Editing a nanobody against a Rhodococcus TetR family regulator

Target, a TetR family C-terminal domain-containing protein: MAVFEARRYFEFAAGVFRALIEEGQRSGEIAPDRDPAAMGSLLLNTMMGMQLLARVEEGPDRLHRVIDAAIDSL

Starting nanobody, numbered sequentially rather than by an antibody scheme: QVQLAETGGGLVQPGGARTLSCAASESFDFIFSMGWYRQAPGKPRELVAEIMGDVIINYGDSLKGRFTISRDNAANTVNLQMNNLAPEDTALYYCNALAVKRIRPYFYWGQGTQVTVSS

Computed backbone of the complex, before any changes:
Amino acid sequence: MAVFEARRYFEFAAGVFRALIEEGQRSGEIAPDRDPAAMGSLLLNTMMGMQLLARVEEGPDRLHRVIDAAIDSL
Amino acid sequence: QVQLAETGGGLVQPGGARTLSCAASESFDFIFSMGWYRQAPGKPRELVAEIMGDVIINYGDSLKGRFTISRDNAANTVNLQMNNLAPEDTALYYCNALAVKRIRPYFYWGQGTQVTVSS
Repeated sequence: MAVFEARRYFEFAAGVFRALIEEGQRSGEIAPDRDPAAMGSLLLNTMMGMQLLARVEEGPDRLHRVIDAAIDSL
Repeated sequence: QVQLAETGGGLVQPGGARTLSCAASESFDFIFSMGWYRQAPGKPRELVAEIMGDVIINYGDSLKGRFTISRDNAANTVNLQMNNLAPEDTALYYCNALAVKRIRPYFYWGQGTQVTVSS
């Protein structure tokens, strides 16, 4: 896998998360004082960690609780 | 609740081929990756193949060259073409997706489809 292609895909994914955060702020689901770029990066990093951990975790429940905790901290 | 459904499993002769398919019951806001894992009895689950976007593909170490993953962008489906199957490939094959619904990334897993290679 080329490092340049992976970097571009991860940057694209962070941008998708940023846009979803901004939409949530417009709808009132997410506090307006949160930084969408920082939160987008946090969600991307959490997702990449989930992808690695999926190879060793016995089921999805623990991973989903990690995600819920991360989202709730936003 | 979104469900992933695998098809294409079954009994196959050594040297044969199979294509597994996986589709989601609903659309996602964003699919980060889709892939296939397998688990034979008494063995740990292992990665078979995963695809991120349409260009980043990883295969399990022992499976490279015989298996090919591809994704149909319009249908939110992922396929696994398996060639030259051997008894060692007998396992329950699981589809997974790391995807986003309502800003929440989750893993979604199918129930699995059995592939049995009998000599």

The site is mostly helical. Target Tyr9, Ala13, Phe17, Leu20, Met47, Met50 and Ile67 form a nonpolar surface, flanked by Gln51, Arg55, His64, Asp68 and Asp72. Every structure and outcome here is computed, with a prediction rather than an assay deciding each call. Edits are always in the nanobody, and each variant is compared with the reference, the best design so far.

We begin with phenylalanine 28 to leucine in CDR1 and alanine 99 to glycine in CDR3. Neither original residue steadily touches the target. As far as predicted binding goes, the pair is neutral, and the reference stays. The replacements make no steady contact either, which probably explains why only neighboring contacts shuffle.

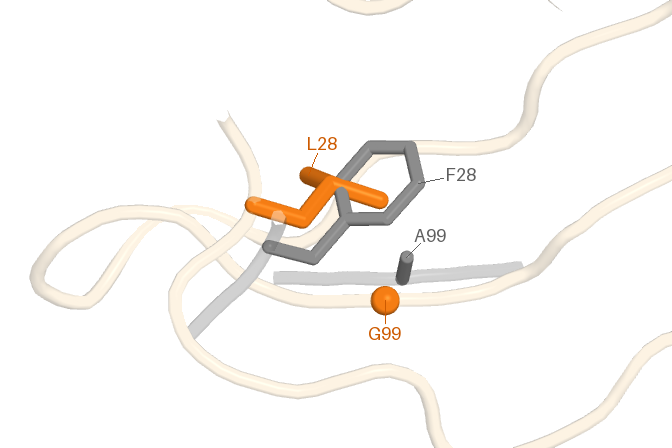
Phenylalanine 28 to leucine and alanine 99 to glycine, with old side chains gray, new ones orange and no target residue (blue in these close-ups) near enough to draw. Here and below, any dashes link polar atoms that lie close in one sampled model; only those that persist from model to model count as bonds in the text.

Next come phenylalanine 32 to tyrosine, isoleucine 103 to glutamine and phenylalanine 107 to tyrosine. In the reference, CDR1's Phe32 sits among target Tyr9, Phe10, Ala13, Met47 and Gln51. In CDR3, Ile103 meets target Leu20 and Ile30, and Phe107 covers target Met50, Gln51, Ala54 and Leu63. According to the structural model, binding is essentially unaffected, so nothing is kept. Both tyrosines gain hydrogen bonds around target Gln51, while Gln103 leaves its nonpolar patch. Gains and losses may cancel.

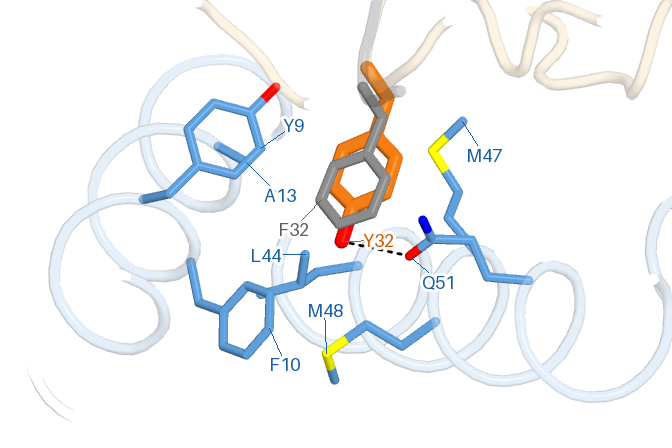
Phenylalanine 32 to tyrosine, beside target Tyr9, Phe10, Met47 and Gln51.

Another variant combines serine 33 to phenylalanine, glutamate 50 to lysine and leucine 98 to valine. Ser33 grazes target Gln51, CDR2's Glu50 hydrogen-bonds to it and pairs with target Arg55, and CDR3's Leu98 rests on target Met47 and Gln51. The computed call is unfavorable, and the edits are dropped. No reliable pose emerges. Putting a positive lysine opposite an arginine is a plausible cause, though it is not tested alone.

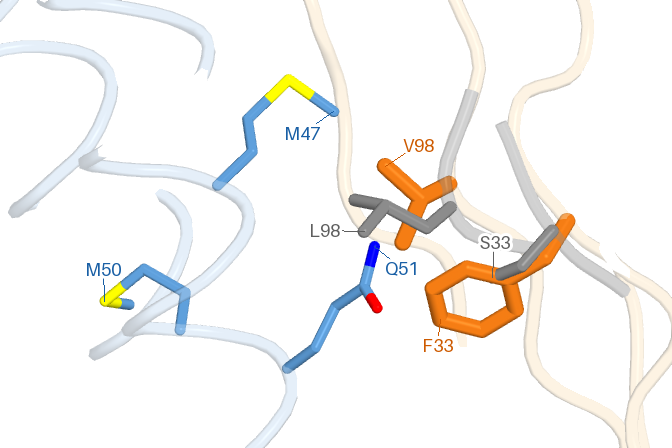
Leucine 98 to valine and serine 33 to phenylalanine, near target Met47, Met50 and Gln51.

Now take serine 33 to tyrosine, proline 105 to valine and tyrosine 106 to phenylalanine. Ser33 skirts target Gln51. In CDR3, Pro105 nestles against target Phe17, Met47 and Ile67, while Tyr106 touches target His64 and Ile67 and hydrogen-bonds to Asp68. The set appears neutral in the prediction, leaving the reference in place. Tyr33 leans on target Gln51, Val105 meets target Ile67 and Ile71, and Phe106 loses steady contact. This suggests that Tyr106's contacts are dispensable and that a small nonpolar substitute fits at 105.

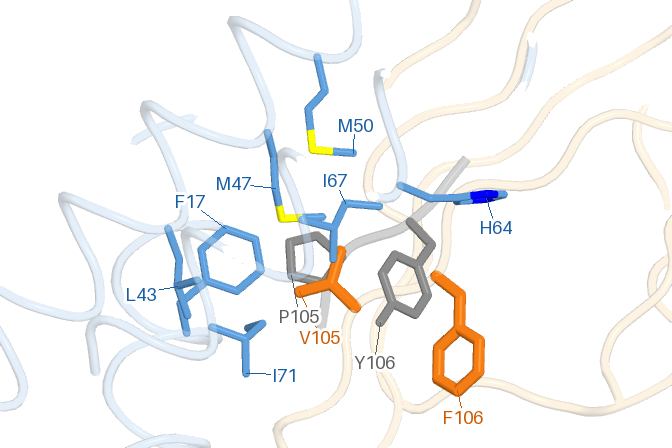
Proline 105 to valine and tyrosine 106 to phenylalanine, with target Phe17, Met47, His64, Ile67 and Ile71.

The following edits are methionine 34 to glutamate, methionine 52 to proline and proline 105 to phenylalanine. Met34 has no steady target contact, CDR2's Met52 lies on target Tyr9, and Pro105 sits by target Phe17, Met47 and Ile67. Predicted engagement wanes, and the variant is set aside. Its placement is uncertain. Position 34 usually faces a nanobody's core, where charge is costly, but proline could also distort CDR2, or the new ring could crowd the target.

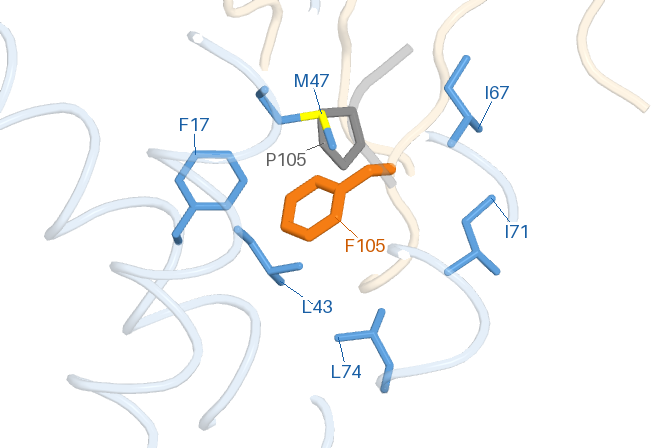
Proline 105 to phenylalanine, among target Phe17, Leu43, Met47, Ile67 and Ile71.

Then come isoleucine 103 to leucine and arginine 104 to glutamate. Ile103 touches target Leu20 and Ile30, while Arg104 lies on target Ile71 and forms salt bridges with Asp68 and Asp72. For modelled binding, the pair is beneficial and becomes the reference. Leu103 additionally reaches target Ile21, and Glu104 keeps only the Ile71 contact. Better nonpolar packing may outweigh the lost salt bridges, although the two effects cannot be separated.

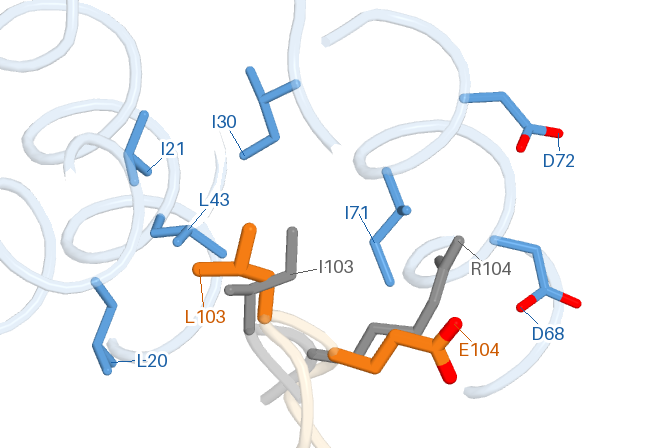
Isoleucine 103 to leucine and arginine 104 to glutamate, with target Leu20, Ile21, Ile30, Asp68, Ile71 and Asp72.

On that background we have serine 33 to histidine, glycine 53 to asparagine and phenylalanine 107 to leucine. Ser33 now hydrogen-bonds to target Gln51, Gly53 brushes target Tyr9, and Phe107 covers target Met50, Gln51, Ala54 and Leu63. The model predicts a large decrease in binding, so the reference stands. There is no dependable pose to inspect. Added bulk at 33 or 53 might crowd the interface, or leucine might fit poorly at 107.

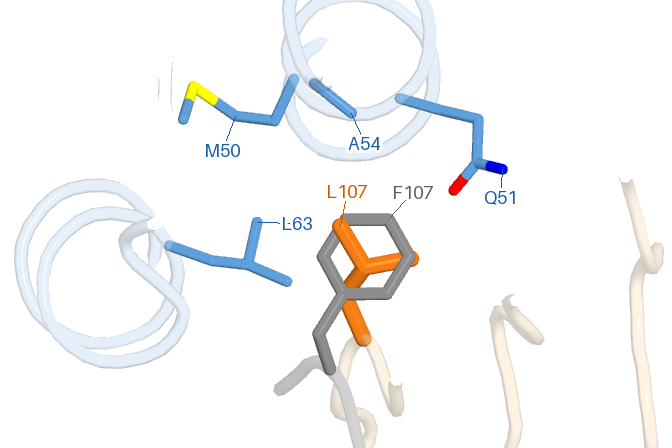
Phenylalanine 107 to leucine, beside target Met50, Gln51, Ala54 and Leu63.

Consider valine 55 to leucine, asparagine 58 to leucine and proline 105 to aspartate. The two CDR2 residues only skim target Glu5 and Arg55, respectively, whereas Pro105 is surrounded by target Leu43, Met47, Met50 and Ile71. The computed verdict is strongly unfavorable, and none is retained. The model cannot place this variant with confidence. Aspartate is the natural suspect, since burying a charge among nonpolar side chains strips away its water without supplying a partner.

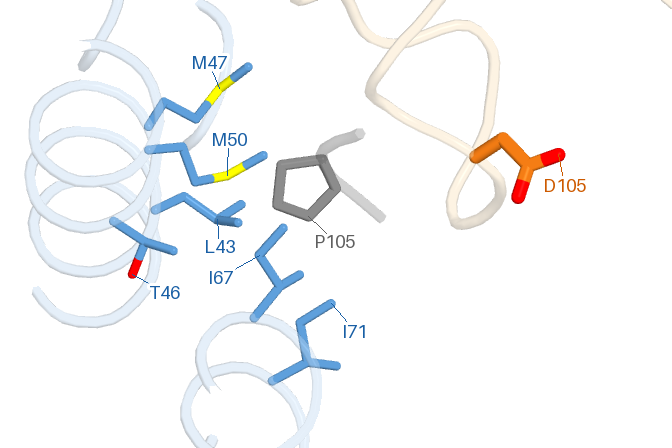
Proline 105 to aspartate, laid onto the reference pose near target Leu43, Met47, Met50 and Ile71.

The next set is phenylalanine 30 to tyrosine, proline 105 to phenylalanine and phenylalanine 107 to leucine. CDR1's Phe30 lies across target Phe12, Ala13, Val16 and Phe17, Pro105 occupies its nonpolar hollow, and Phe107 covers the patch around target Ala54. These edits appear to compromise predicted binding severely and are discarded. No trustworthy complex results. Phe105 and Leu107 have each appeared in an earlier setback, casting suspicion on both without clearing Tyr30.

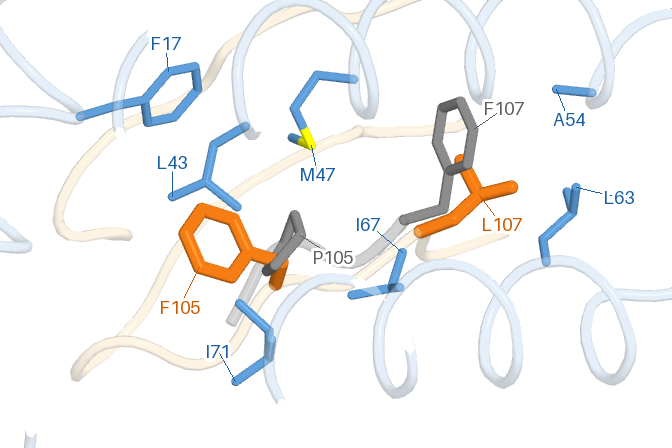
Proline 105 to phenylalanine and phenylalanine 107 to leucine, with target Phe17, Met47, Ala54, Leu63 and Ile67.

Another combination is phenylalanine 32 to serine, glutamate 50 to glycine and leucine 98 to isoleucine. Phe32 sits among target Tyr9, Phe10, Ala13, Leu44, Met47 and Met48. Glu50 engages target Gln51 and Arg55, and Leu98 touches target Met47, Met50 and Gln51. Modelled engagement falls sharply, and the reference holds. The pose is unresolved, but serine would leave the ring's pocket largely empty and glycine cannot form a salt bridge.

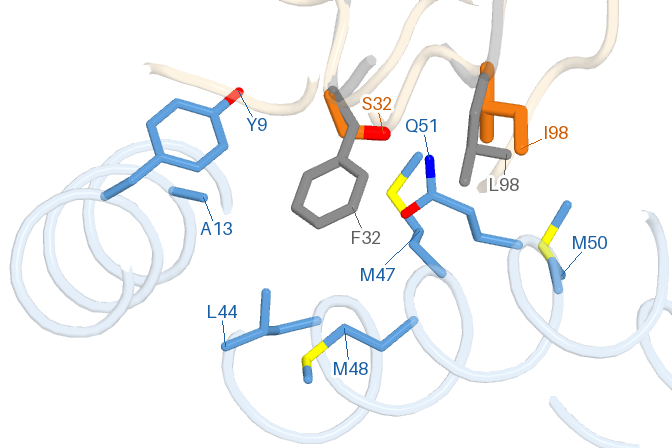
Phenylalanine 32 to serine and leucine 98 to isoleucine, laid onto the reference pose by target Tyr9, Leu44, Met47 and Gln51.

Next are methionine 52 to glycine, leucine 98 to tyrosine and leucine 103 to methionine. Met52 rests on target Tyr9, Leu98 on target Met47, Met50 and Gln51, and Leu103 on target Leu20, Ile21 and Ile30. In terms of expected binding, the set is highly detrimental and goes no further. Without a credible pose, lost packing at 52 and excess bulk at 98 remain guesses.

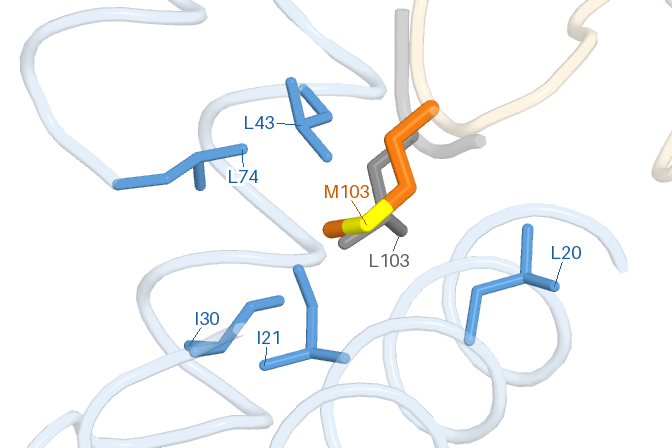
Leucine 103 to methionine, near target Leu20, Ile21, Ile30 and Leu43.

Now we have phenylalanine 32 to tryptophan, leucine 98 to methionine and tyrosine 106 to isoleucine. Phe32 occupies the pocket between target Tyr9 and Met47, Leu98 adjoins target Met47, Met50 and Gln51, and Tyr106 hydrogen-bonds to target His64. According to the model, binding increases, and all three edits enter the reference. Trp32 keeps the pocket contacts and adds a hydrogen bond to target Gln51. Met98 stays on target Met50 and Gln51, Ile106 hardly touches anything, and framework Tyr37 gains target Ala54 and Arg55. Tryptophan's larger ring and NH donor plausibly help, though its contribution is not isolated.

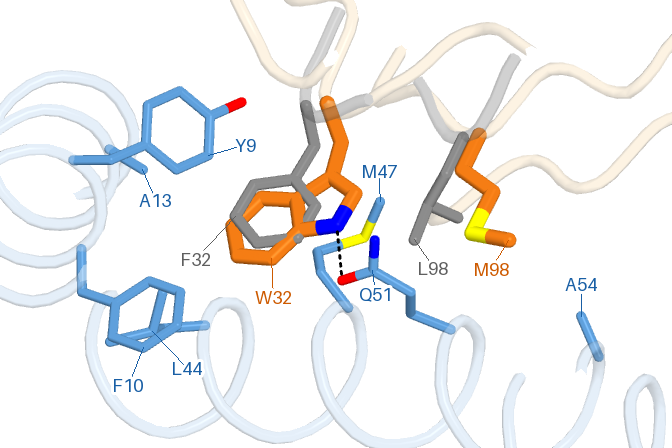
Phenylalanine 32 to tryptophan and leucine 98 to methionine, with target Tyr9, Phe10, Leu44, Met47 and Gln51.

From there come valine 55 to glycine, glutamate 104 to arginine and phenylalanine 107 to glutamine. Val55 has no steady contact, Glu104 touches target Ile71, and Phe107 covers target Met50, Ala54 and Leu63. The predicted effect is favorable, making this the reference. Gly55 remains out of contact, Arg104 regains a salt bridge to target Asp72, and Gln107 touches target Met50 while hydrogen-bonding to His64. Framework Gln39 and Arg45 also pick up target Glu57. Better polar pairing may explain the gain, and arginine's return suggests glutamate was not needed earlier.

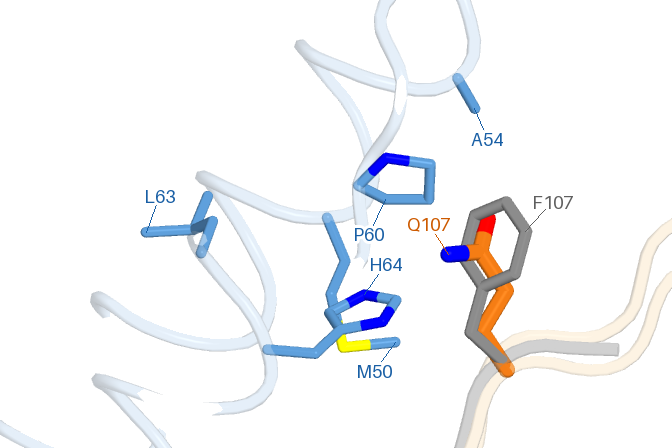
Phenylalanine 107 to glutamine, beside target Met50, Ala54, Leu63 and His64.

Then take tryptophan 32 to phenylalanine, proline 105 to phenylalanine and glutamine 107 to leucine. Trp32 fills its pocket and bonds to target Gln51, Pro105 contacts target Leu43, Thr46, Met47, Ile67 and Ile71, and Gln107 bonds to target His64. Predicted binding appears badly compromised, so these are not adopted. No convincing pose is found. Since earlier references accommodate Phe32, the recurring Phe105 and Leu107 are likelier causes.

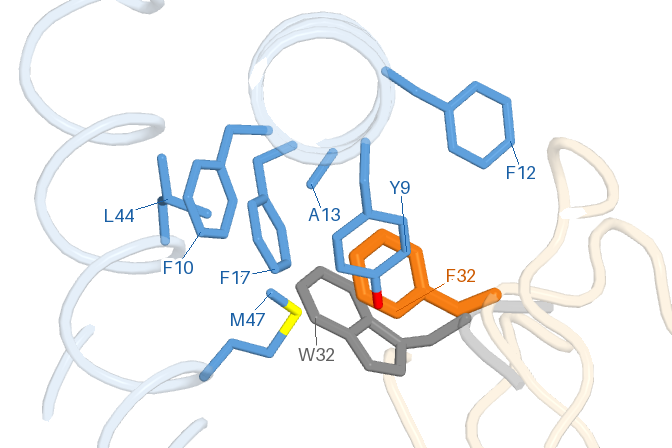
Tryptophan 32 to phenylalanine, among target Tyr9, Phe10, Phe17, Leu44 and Met47.

A further variant carries phenylalanine 30 to methionine, valine 100 to isoleucine and glutamine 107 to aspartate. Phe30 spans target Phe12, Ala13, Val16 and Phe17, CDR3's Val100 meets target Phe17, Leu43 and Met47, and Gln107 touches target Met50 and His64. Computed engagement weakens greatly, and the reference is unchanged. Met30 loses target Phe12, Ile100 loses target Leu43, and Asp107 lacks the bond to target His64. Framework Gln39 also releases target Glu57. These losses probably add up.

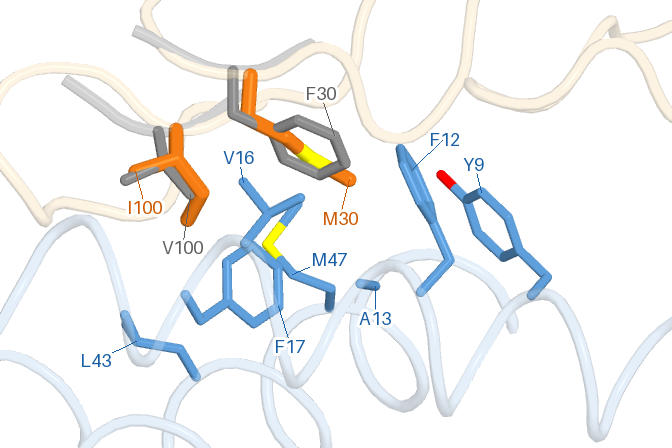
Phenylalanine 30 to methionine and valine 100 to isoleucine, with target Phe12, Val16, Phe17, Leu43 and Met47.

Now consider aspartate 29 to leucine, phenylalanine 30 to isoleucine and aspartate 54 to asparagine. Asp29 touches target Leu20, Phe30 spans the helix from target Phe12 to Phe17, and CDR2's Asp54 meets target Tyr9 and Phe12. As far as predicted binding goes, the set is strongly detrimental and is dropped. Asn54 keeps its contacts, but Leu29 has no steady partner and Ile30 reaches only target Val16 and Leu20. Losing the ring's contact with the target's aromatics is a likely cost.

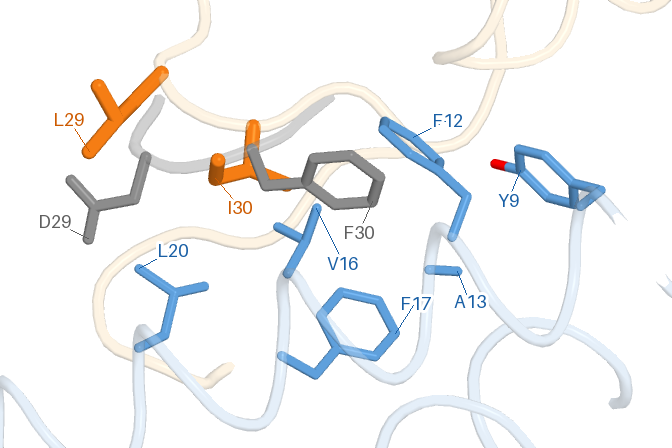
Phenylalanine 30 to isoleucine and aspartate 29 to leucine, near target Phe12, Val16, Phe17 and Leu20.

The best design overall is predicted to bind far better than the start, with a confidently modelled interface. It carries Trp32, Gly55, Met98, Leu103, Ile106 and Gln107, with position 104 back at arginine.

Final sequence: QVQLAETGGGLVQPGGARTLSCAASESFDFIWSMGWYRQAPGKPRELVAEIMGDGIINYGDSLKGRFTISRDNAANTVNLQMNNLAPEDTALYYCNAMAVKRLRPIQYWGQGTQVTVSS

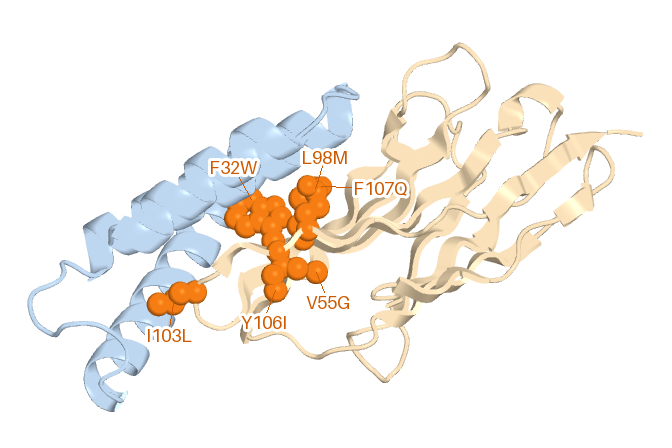
The final complex, with the target pale blue, the nanobody pale orange and side chains that differ from the start as orange spheres.

The predictions favor a nonpolar center with well-matched polar edges. In CDR1, that means phenylalanine at 30 against target Phe12 and Phe17, and a large aromatic at 32, with tryptophan also reaching target Gln51. In CDR3, they favor methionine or leucine at 98, valine at 100, leucine at 103 beside target Leu20, Ile21 and Ile30, and a compact nonpolar residue such as proline at 105. Around these, nanobody Met52 rests on target Tyr9, Glu50 pairs with target Gln51 and Arg55, Arg104 with target Asp72, and Gln107 with target His64. Position 106 seems tolerant.

The predictions disfavor variants that remove the ring at 30 or 32, lose the acid at 50, strip the side chain at 52, put phenylalanine or aspartate at 105, or place leucine or aspartate at 107. Because every variant combines edits, these preferences are inferences about individual positions and still need experimental testing.